Biochemist: The target is bacterial ribosome hibernation promoting factor.

Target sequence: MKLHITARHFTAPEPLKAFARQEVARLEKYYDGIIEGEVILSWEKQTQVAEVLLKVYGQRLAATEKSENIRKSITLAVDKLERQVKKYKERLHKRGNGKAEREFDARRVAAM

Starting antibody Fv: VH: QITLKESGPTLVKPTQTLTLTCTVSGFSLTENGVHWIRQPPGKALEWLGVIYLDGDADYNAAFMSRLTITKDNSKNQVVLTMNNMDPVDTATYYCARNDPFYNGFDYWGQGTLVTVSS VL: DIQMTQSPSSLSASVGDRVTITCKASQDIDSNFAWYQQKPGKAPKLLIYDASYRATGVPDRFSGSGYGTDFTFTISSLQPEDIATYFCQQRHGGKYTFGQGTKLEIK

Predicted starting complex, target first:
């Protein structure tokens, strides 16, 4: 997937960016139709904030987590998105060979 | 290039108020906080407090009754005010910066020794 | 209120030796932890941030590890210029505590 990492008011070092890429990449195991993702890193005094956004066909999935550690906040946000991605894929599966599933697959192929 | 420099008196009498100024360069006080940390001779570093980018401050509980940190964004200055100085407050005083995403103070001033004696 | 226990308080070693210093936090602090070198009359120099990452320009003989409460700092091969006092530092609730330091000397 195409992934953008934004750090507000600072330059994130490469080890932190690499960690964020690796965490978000875990989601591809559960659904390979994720079009793009965005990781937004910020802080509120001592609180480290990670917001992760995913674009899938027909909607966006999002999670925001806060902790005292930015790596923990990223992991927690990605864990929240894992549940959302699994649920989204389950909705696609319940549609089976239905019209909505075929339209979704066609849009994903076209976006390629 | 990021720099911090402490300035102020080096000798203070007991009960007097200490005022120290940290002048910063290479970053904006509207984008990063500045900390005050001291080191008594031969002893461990003690964190005193921080002033955040929005002008709010947090203090070490041991000092908060007599400690005030303020800033002037346009002058790139952070000011430490510490009331009722005692000889045990004799220390080298530093201002320092960290990025809240990295747990570590990566830029320090050179420090200023403040002696509290009669 | 988090307390840091740093060991040992002093250490004497020969050039080329492996040196290990430890810090324990009184409660879980994840990786909110750093190591500093301080030479006489100088400000502390950040060596290790986030428990395990070397700061810019720090030689790779310096390393750190740990998560939670137990943290370790290692010099893989001691050099003469490494004579200094070494401090650990933690952050919790936006507040900072430093270890009492380890004075490192060459035999």
């Amino acid at each position: 997937m195409k992934l953008h990492i934004t750090a507000r008011h600072f330059t994130a070092p490469e080890p932190l960016k690499a960690f964020a890429r690796q965490e978000v990449a875990r989601l591809e195991k559960y659904y390979d139709g994720i079009i793009e993702g965005e990781v937004i890193l910020s802080w509120e005094k001592q609180t480290q904030v990670a917001e992760v956004l995913l674009k899938v066909y027909g909607q966006r999935l999002a999670a925001t987590e806060k902790s005292e550690n930015i790596r923990k906040s990223i992991t927690l946000a990605v864990d929240k998105l894992e549940r959302q991605v699994k649920k989204y894929k389950e909705r696609l599966h319940k549609r089976g060979n239905g019209k909505a599933e075929r339209e979704f697959d066609a849009r994903r192929v076209a976006a390629m | 290039q990021i720099t911090l420099k402490e300035s102020g008196p080096t000798l203070v009498k007991p009960t007097q108020t200490l005022t120290l100024t940290c002048t910063v360069s290479g970053f904006s006080l509207t984008e990063n906080g500045v900390h005050w940390i001291r080191q008594p001779p031969g002893k461990a570093l003690e964190w005193l407090g921080v002033i955040y980018l929005d002008g709010d401050a947090d203090y070490n509980a041991a000092f908060m009754s007599r400690l005030t940190i303020t800033k002037d964004n346009s002058k790139n200055q952070v000011v430490l005010t510490m009331n009722n100085m005692d000889p045990v407050d004799t220390a080298t005083y530093y201002c320092a910066r960290n990025d809240p995403f990295y747990n570590g103070f990566d830029y320090w001033g050179q420090g200023t020794l403040v002696t509290v004696s009669s | 209120d988090i307390q840091m226990t740093q060991s040992p308080s002093s250490l004497s070693a020969s050039v080329g030796d492996r040196v290990t210093i430890t810090c324990k936090a009184s409660q879980d602090i994840d990786s909110n932890f750093a190591w500093y070198q301080q030479k006489p009359g100088k400000a502390p120099k950040l060596l290790i941030y986030d428990a395990s990452y070397r700061a810019t320009g720090v030689p790779d003989r310096f390393s750190g590890s740990g998560y939670g409460t137990d943290f370790t700092f290692t010099i893989s091969s001691l050099q003469p210029e490494d004579i200094a006092t070494y401090f650990c530092q933690q952050r919790h609730g936006g507040k900072y505590t430093f270890g009492q330091g380890t004075k490192l000397e060459i035999k």

Structural biologist: All structures and effects here come from computational assessment of the interface, not from experiment.

Biochemist: Numbering each chain sequentially, what happens with heavy-chain Asp56 to Leu and Tyr102 to Val?

Structural biologist: Computed binding goes down. In the parent sequence, Asp56 forms a salt bridge with target Lys45, and Tyr102 rests against target Pro13. Leucine has no charge and valine has less reach, so either could matter, but the variant cannot be placed reliably on the target.

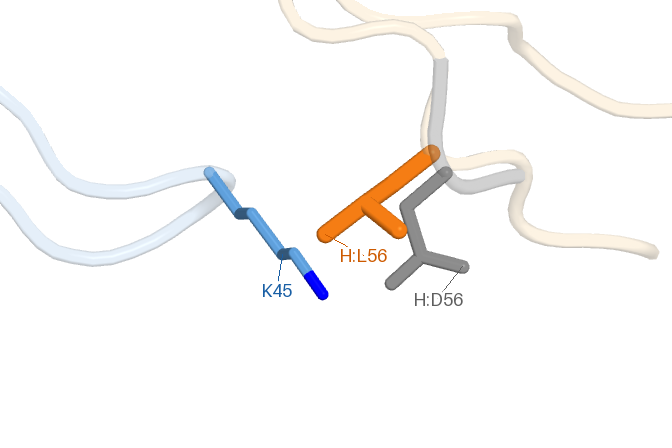
Heavy-chain Asp56 to Leu, overlaid on the parent pose near target Lys45, with the old side chain gray, the new one orange and target residues blue. Throughout, dashed lines are the polar contacts of just the one model drawn; the text follows the consensus of the predictions, so the two can differ.

Biochemist: What about light-chain Asp50 to Glu and His92 to Asp?

Structural biologist: That variant is predicted to bind more weakly. Asp50 only grazes target Arg71, as His92 does target Glu68. A new acid near that glutamate might be repelled, though there is no dependable structure to show it.

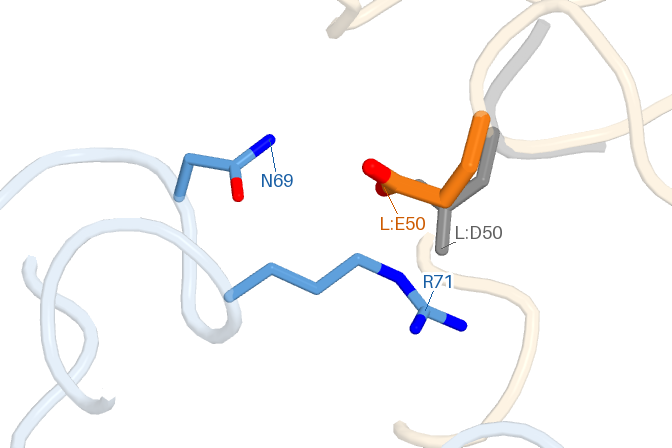
Light-chain Asp50 to Glu, overlaid on the parent pose near target Asn69 and Arg71.

Biochemist: And heavy-chain Leu53 to Tyr with light-chain His92 to Tyr?

Structural biologist: Computed binding is about the same, so the parent sequence stays. Leu53 lies against target Trp43, whereas Tyr53 meets target His9 and hydrogen-bonds to target Glu44. Light-chain position 92 remains peripheral. Elsewhere, heavy-chain Phe101 trades target Phe10 and Leu41 for Pro15, so gains and losses may cancel.

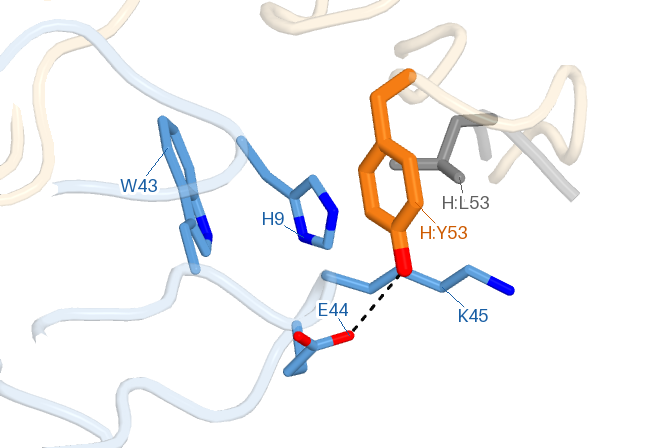
Heavy-chain Leu53 to Tyr with target His9, Trp43, Glu44 and Lys45.

Biochemist: How does heavy-chain Phe101 to Tyr fare with light-chain Arg91 to Ser?

Structural biologist: The pair is predicted to weaken binding. Phe101 sits in a largely hydrophobic patch including target Phe10, Leu41, Trp43 and Ile70, where a hydroxyl may be unwelcome. Serine also cannot reproduce the salt bridge from Arg91 to target Glu68. The new contacts are uncertain.

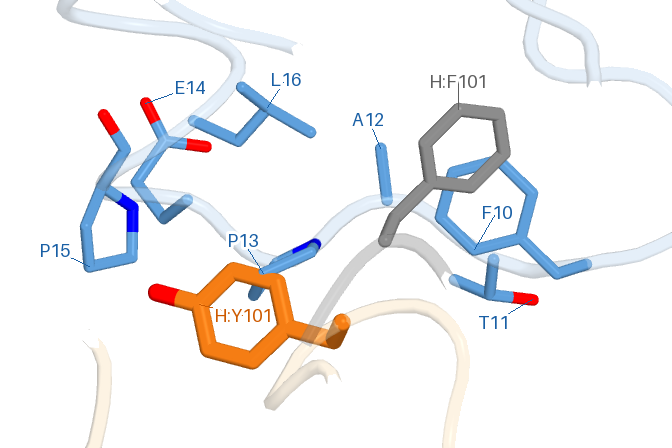
Heavy-chain Phe101 to Tyr, overlaid on the parent pose beside target Phe10 through Leu16.

Biochemist: What of heavy-chain Pro100 to Ser, with light-chain Tyr53 to Phe and Gly93 to Ala?

Structural biologist: Computed binding drops. Pro100 lies against target Trp43, light-chain Tyr53 hydrogen-bonds to target Arg71, and the Gly93 backbone bonds to target Glu68. Losing proline's rigidity or tyrosine's hydroxyl could cost something, but no trustworthy binding arrangement emerges to check against.

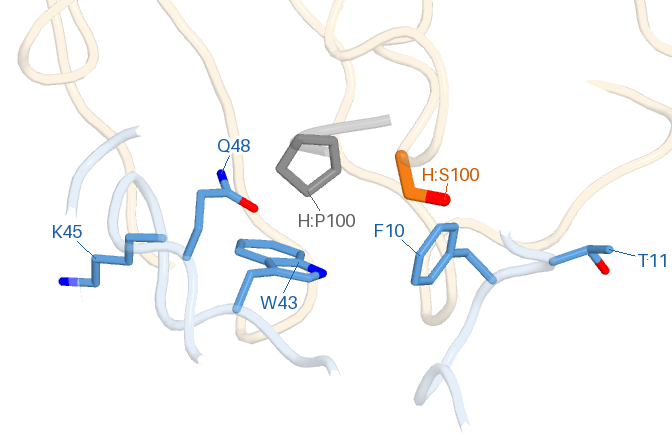
Heavy-chain Pro100 to Ser, overlaid on the parent pose near target Phe10, Trp43 and Gln48.

Biochemist: And heavy-chain Glu31 to Tyr plus Asp56 to Ile?

Structural biologist: This variant is predicted to bind more weakly. Glu31 only brushes target His9 and Trp43, while Asp56 pairs with target Lys45. The variant's placement is unclear, but a hydrophobic residue again replaces that acid, suggesting the charge is useful.

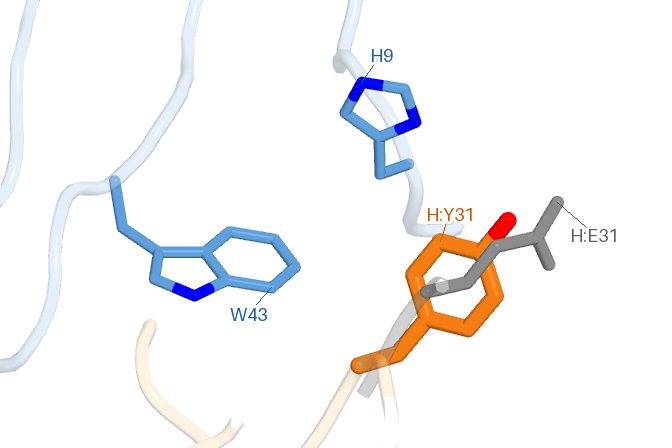
Heavy-chain Glu31 to Tyr with target His9 and Trp43.

Biochemist: What about heavy-chain Glu31 to Leu, with light-chain Asp50 to Gly and Gly93 to Ala?

Structural biologist: Together they are predicted to weaken binding. Both acids make only glancing contacts, and Gly93 bonds to target Glu68 through its backbone. Alanine might restrict that backbone, but without a reliable model the contacts do not explain the result.

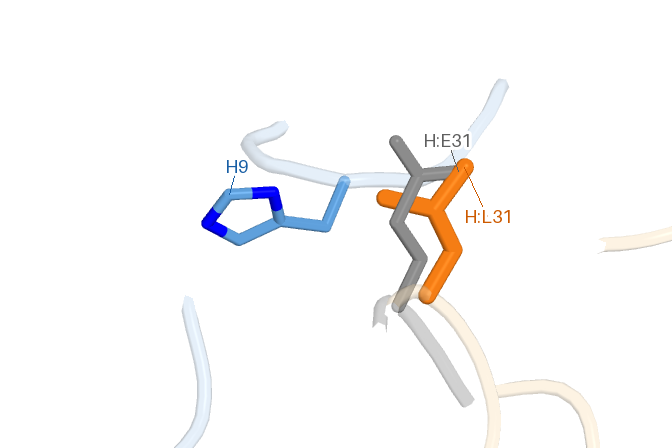
Heavy-chain Glu31 to Leu, overlaid on the parent pose near target His9.

Biochemist: What happens with heavy-chain Gly33 to Gln and Leu53 to Tyr?

Structural biologist: Computed binding goes up sharply, and this becomes the parent sequence. Gly33 has no lasting contact, whereas Gln33 lies against target Trp43 and hydrogen-bonds to the backbone of target Lys45. Position 53 again leaves target Trp43 for His9 and Glu44. The antibody shifts: heavy-chain Glu31 engages target Phe10 and Thr11, while heavy-chain Phe101 leaves target Phe10 and Leu41. Since the earlier Tyr53 variant is neutral, glutamine may help by covering the tryptophan that leucine vacates, although it is never tested alone.

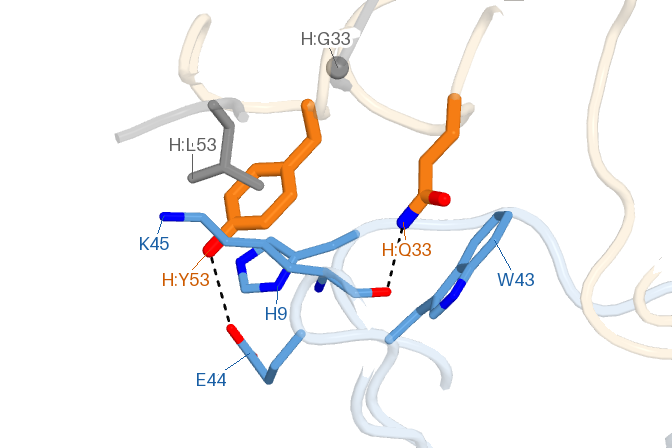
Heavy-chain Gly33 to Gln and Leu53 to Tyr with target His9, Trp43, Glu44 and Lys45.

Biochemist: From there, what about heavy-chain Glu31 to Lys and Tyr53 to Leu?

Structural biologist: The variant is predicted to bind more weakly. Lys31 still touches target Phe10 but lacks glutamate's hydrogen bond to target Thr11. Leu53 meets target Phe10 instead of His9 and Glu44. Heavy-chain Asp54 and Asp58 also lose their links to target Lys45 and Gln46, so a thinner polar network is a plausible cause.

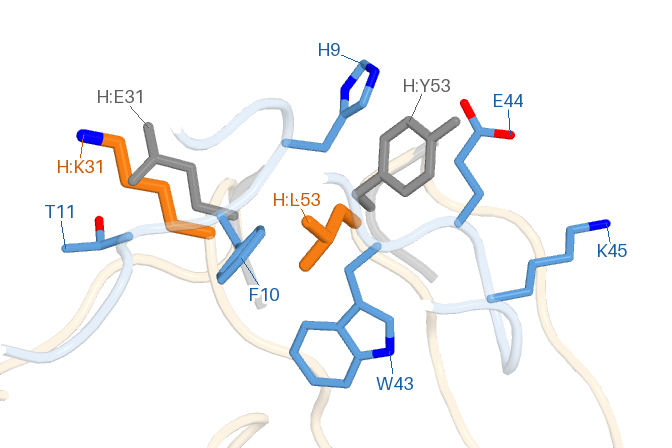
Heavy-chain Glu31 to Lys and Tyr53 to Leu near target His9, Phe10, Thr11 and Glu44.

Biochemist: And heavy-chain Gln33 to Phe with Phe101 to Tyr?

Structural biologist: Computed binding falls. Phe33 contacts target Trp43 and Lys45, but its ring cannot make glutamine's hydrogen bond to the target backbone. Tyr101 keeps phenylalanine's contacts, now with target Pro15, Leu16 and Arg71. That points toward the lost bond, without clearing the tyrosine.

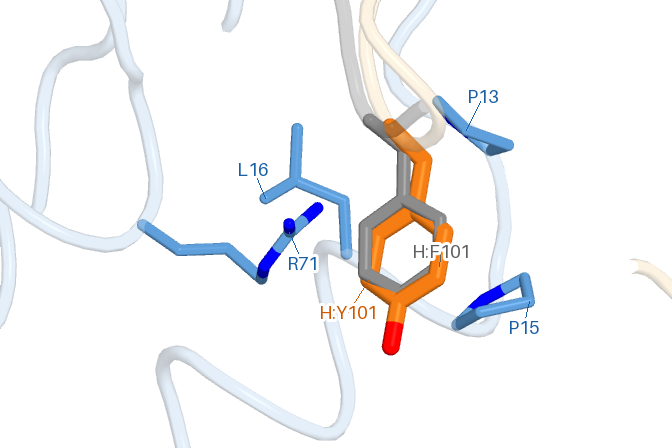
Heavy-chain Phe101 to Tyr with target Pro13, Pro15, Leu16 and Arg71.

Biochemist: How about heavy-chain Asn32 to Leu and Pro100 to Thr?

Structural biologist: These replacements are predicted to weaken binding. Position 32 goes from skimming target His9 to leaning on target Trp43, and Thr100 keeps proline's contacts with target Phe10 and Trp43. The cost may be indirect, as heavy-chain Asp54 and Asp58 again lose their bonds to target Lys45 and Gln46.

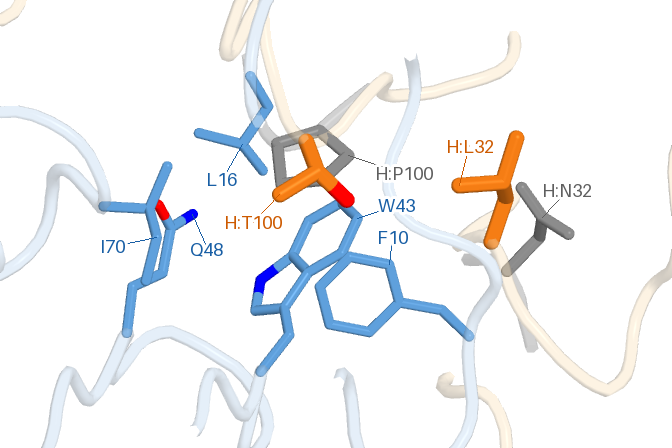
Heavy-chain Asn32 to Leu and Pro100 to Thr near target Phe10, Trp43 and Gln48.

Biochemist: What does heavy-chain Asn98 to Ile do alongside light-chain Asp30 to Tyr?

Structural biologist: The variant is predicted to bind more tightly, and both replacements carry forward. Like asparagine, Ile98 sits against target Trp43, and its hydrocarbon may suit the ring better. Heavy-chain Asn32 gains hydrogen bonds to target Thr11 as heavy-chain Glu31 moves its bond to the target Phe10 backbone. Tyr30 gives up aspartate's salt bridge to target Lys72 and finds no stable partner, so that bridge appears dispensable.

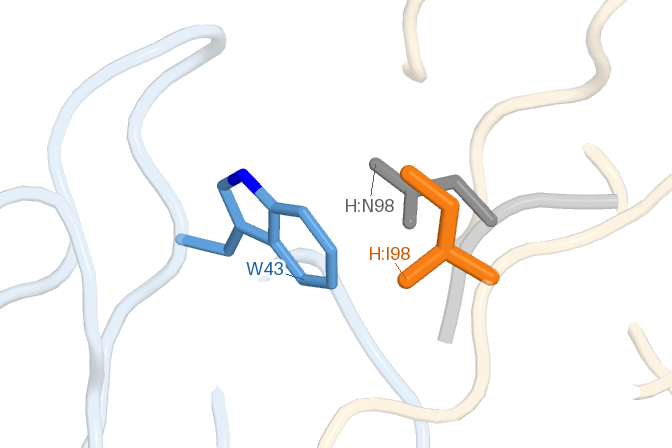
Heavy-chain Asn98 to Ile with target Trp43.

Biochemist: And heavy-chain Asp54 to Thr with Asn103 to Thr?

Structural biologist: Computed binding goes down steeply. Asp54 forms a salt bridge with target Lys45, while Thr54 has no persistent contact. Asn103 hydrogen-bonds to target Gln48 and the target Glu68 backbone, which Thr103 scarcely reaches. Threonine probably lacks the charge for one site and the reach for the other, though their shares cannot be separated.

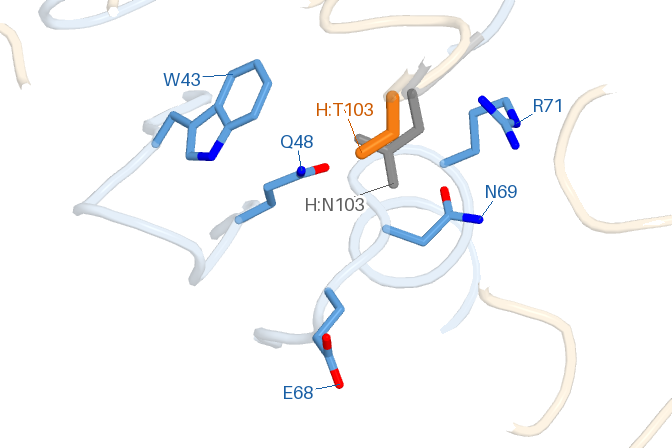
Heavy-chain Asn103 to Thr near target Gln48, Glu68, Asn69 and Arg71.

Biochemist: What about heavy-chain Asn32 to Ser, with light-chain Phe33 to Leu and Gly94 to Thr?

Structural biologist: The combination is predicted to strengthen binding and becomes the parent sequence. Thr94 settles against target Gln46, which glycine hardly touches. Ser32 loses asparagine's bonds to target Thr11, but heavy-chain Glu31 bonds there again. Light-chain position 33 has no steady contact either way, and light-chain Arg91 and Gly93 lose hydrogen bonds to target Glu68. The added packing may help, but this mixed picture singles out no replacement.

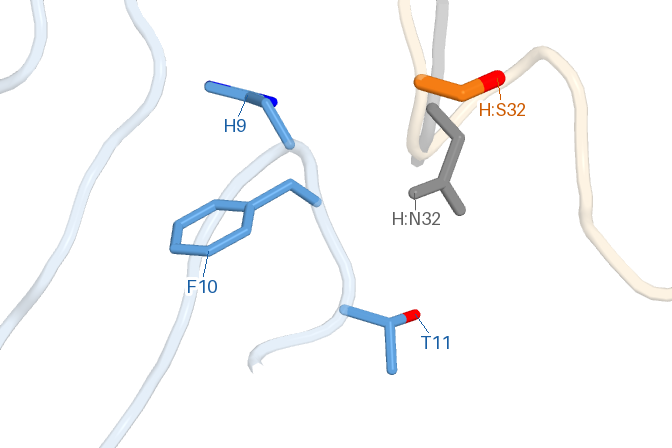
Heavy-chain Asn32 to Ser with target His9, Phe10 and Thr11.

Biochemist: And heavy-chain Tyr53 to Ala with Phe101 to Tyr?

Structural biologist: That variant is predicted to bind much more weakly. Tyr53 lies against target His9 and Lys45 and bonds to target Glu44, while Ala53 merely brushes the histidine. The bridge from heavy-chain Asp54 to target Lys45 also disappears. Tyr101 preserves phenylalanine's contacts, making the missing ring at position 53 the likelier cause.

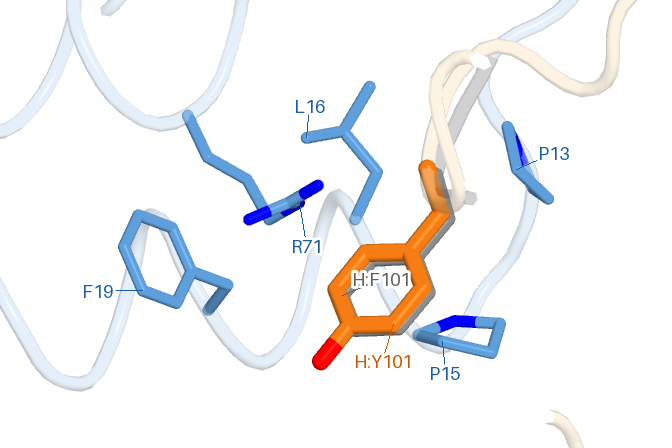
Heavy-chain Phe101 to Tyr near target Pro15, Leu16, Phe19 and Arg71.

Biochemist: Which design is best overall?

Structural biologist: The one carrying heavy-chain Ser32, Gln33, Tyr53 and Ile98 with light-chain Tyr30, Leu33 and Thr94. It is predicted to bind far more tightly than the start, with a confidently modelled interface.

Its sequence: VH: QITLKESGPTLVKPTQTLTLTCTVSGFSLTESQVHWIRQPPGKALEWLGVIYYDGDADYNAAFMSRLTITKDNSKNQVVLTMNNMDPVDTATYYCARIDPFYNGFDYWGQGTLVTVSS VL: DIQMTQSPSSLSASVGDRVTITCKASQDIYSNLAWYQQKPGKAPKLLIYDASYRATGVPDRFSGSGYGTDFTFTISSLQPEDIATYFCQQRHGTKYTFGQGTKLEIK

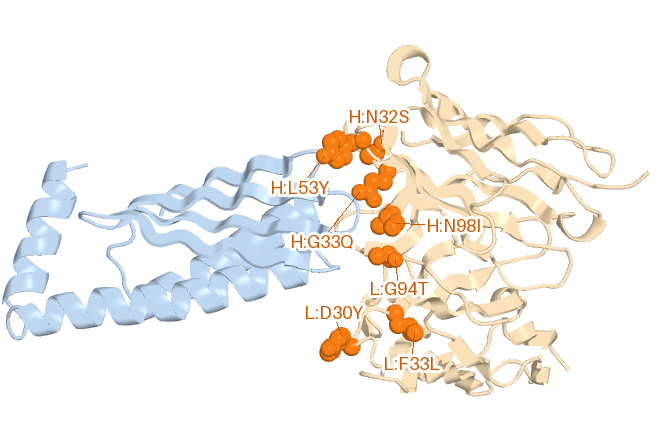
The whole final complex, with the target pale blue, the binder pale orange and side chains that differ from the start as orange spheres.

Biochemist: So what does this target want from a binder?

Structural biologist: The predictions favor hydrophobic packing bordered by well-placed polar groups. On the heavy chain, Ile98, Pro100 and Gln33 cover target Trp43, with the glutamine also bonding to the target backbone, and Phe101 fits against target Pro15, Leu16 and Arg71. Heavy-chain Tyr53 offers a ring to target His9 and a hydrogen bond to target Glu44. Acids at heavy-chain 54 and 56 pair with target Lys45, while heavy-chain Glu31 and Asn103 bond to target Thr11 and Gln48, respectively. Light-chain Asn32, Asp50 and Thr94 meet target Glu68, Arg71 and Gln46 in turn.

On the heavy chain, the predictions disfavor removing the acids at 54 and 56, shrinking Tyr53, or losing the amides at 33 and 103. Tyrosine at heavy-chain 101 appears only in variants with lower computed binding. Because every variant combines replacements, each single-position preference remains an inference.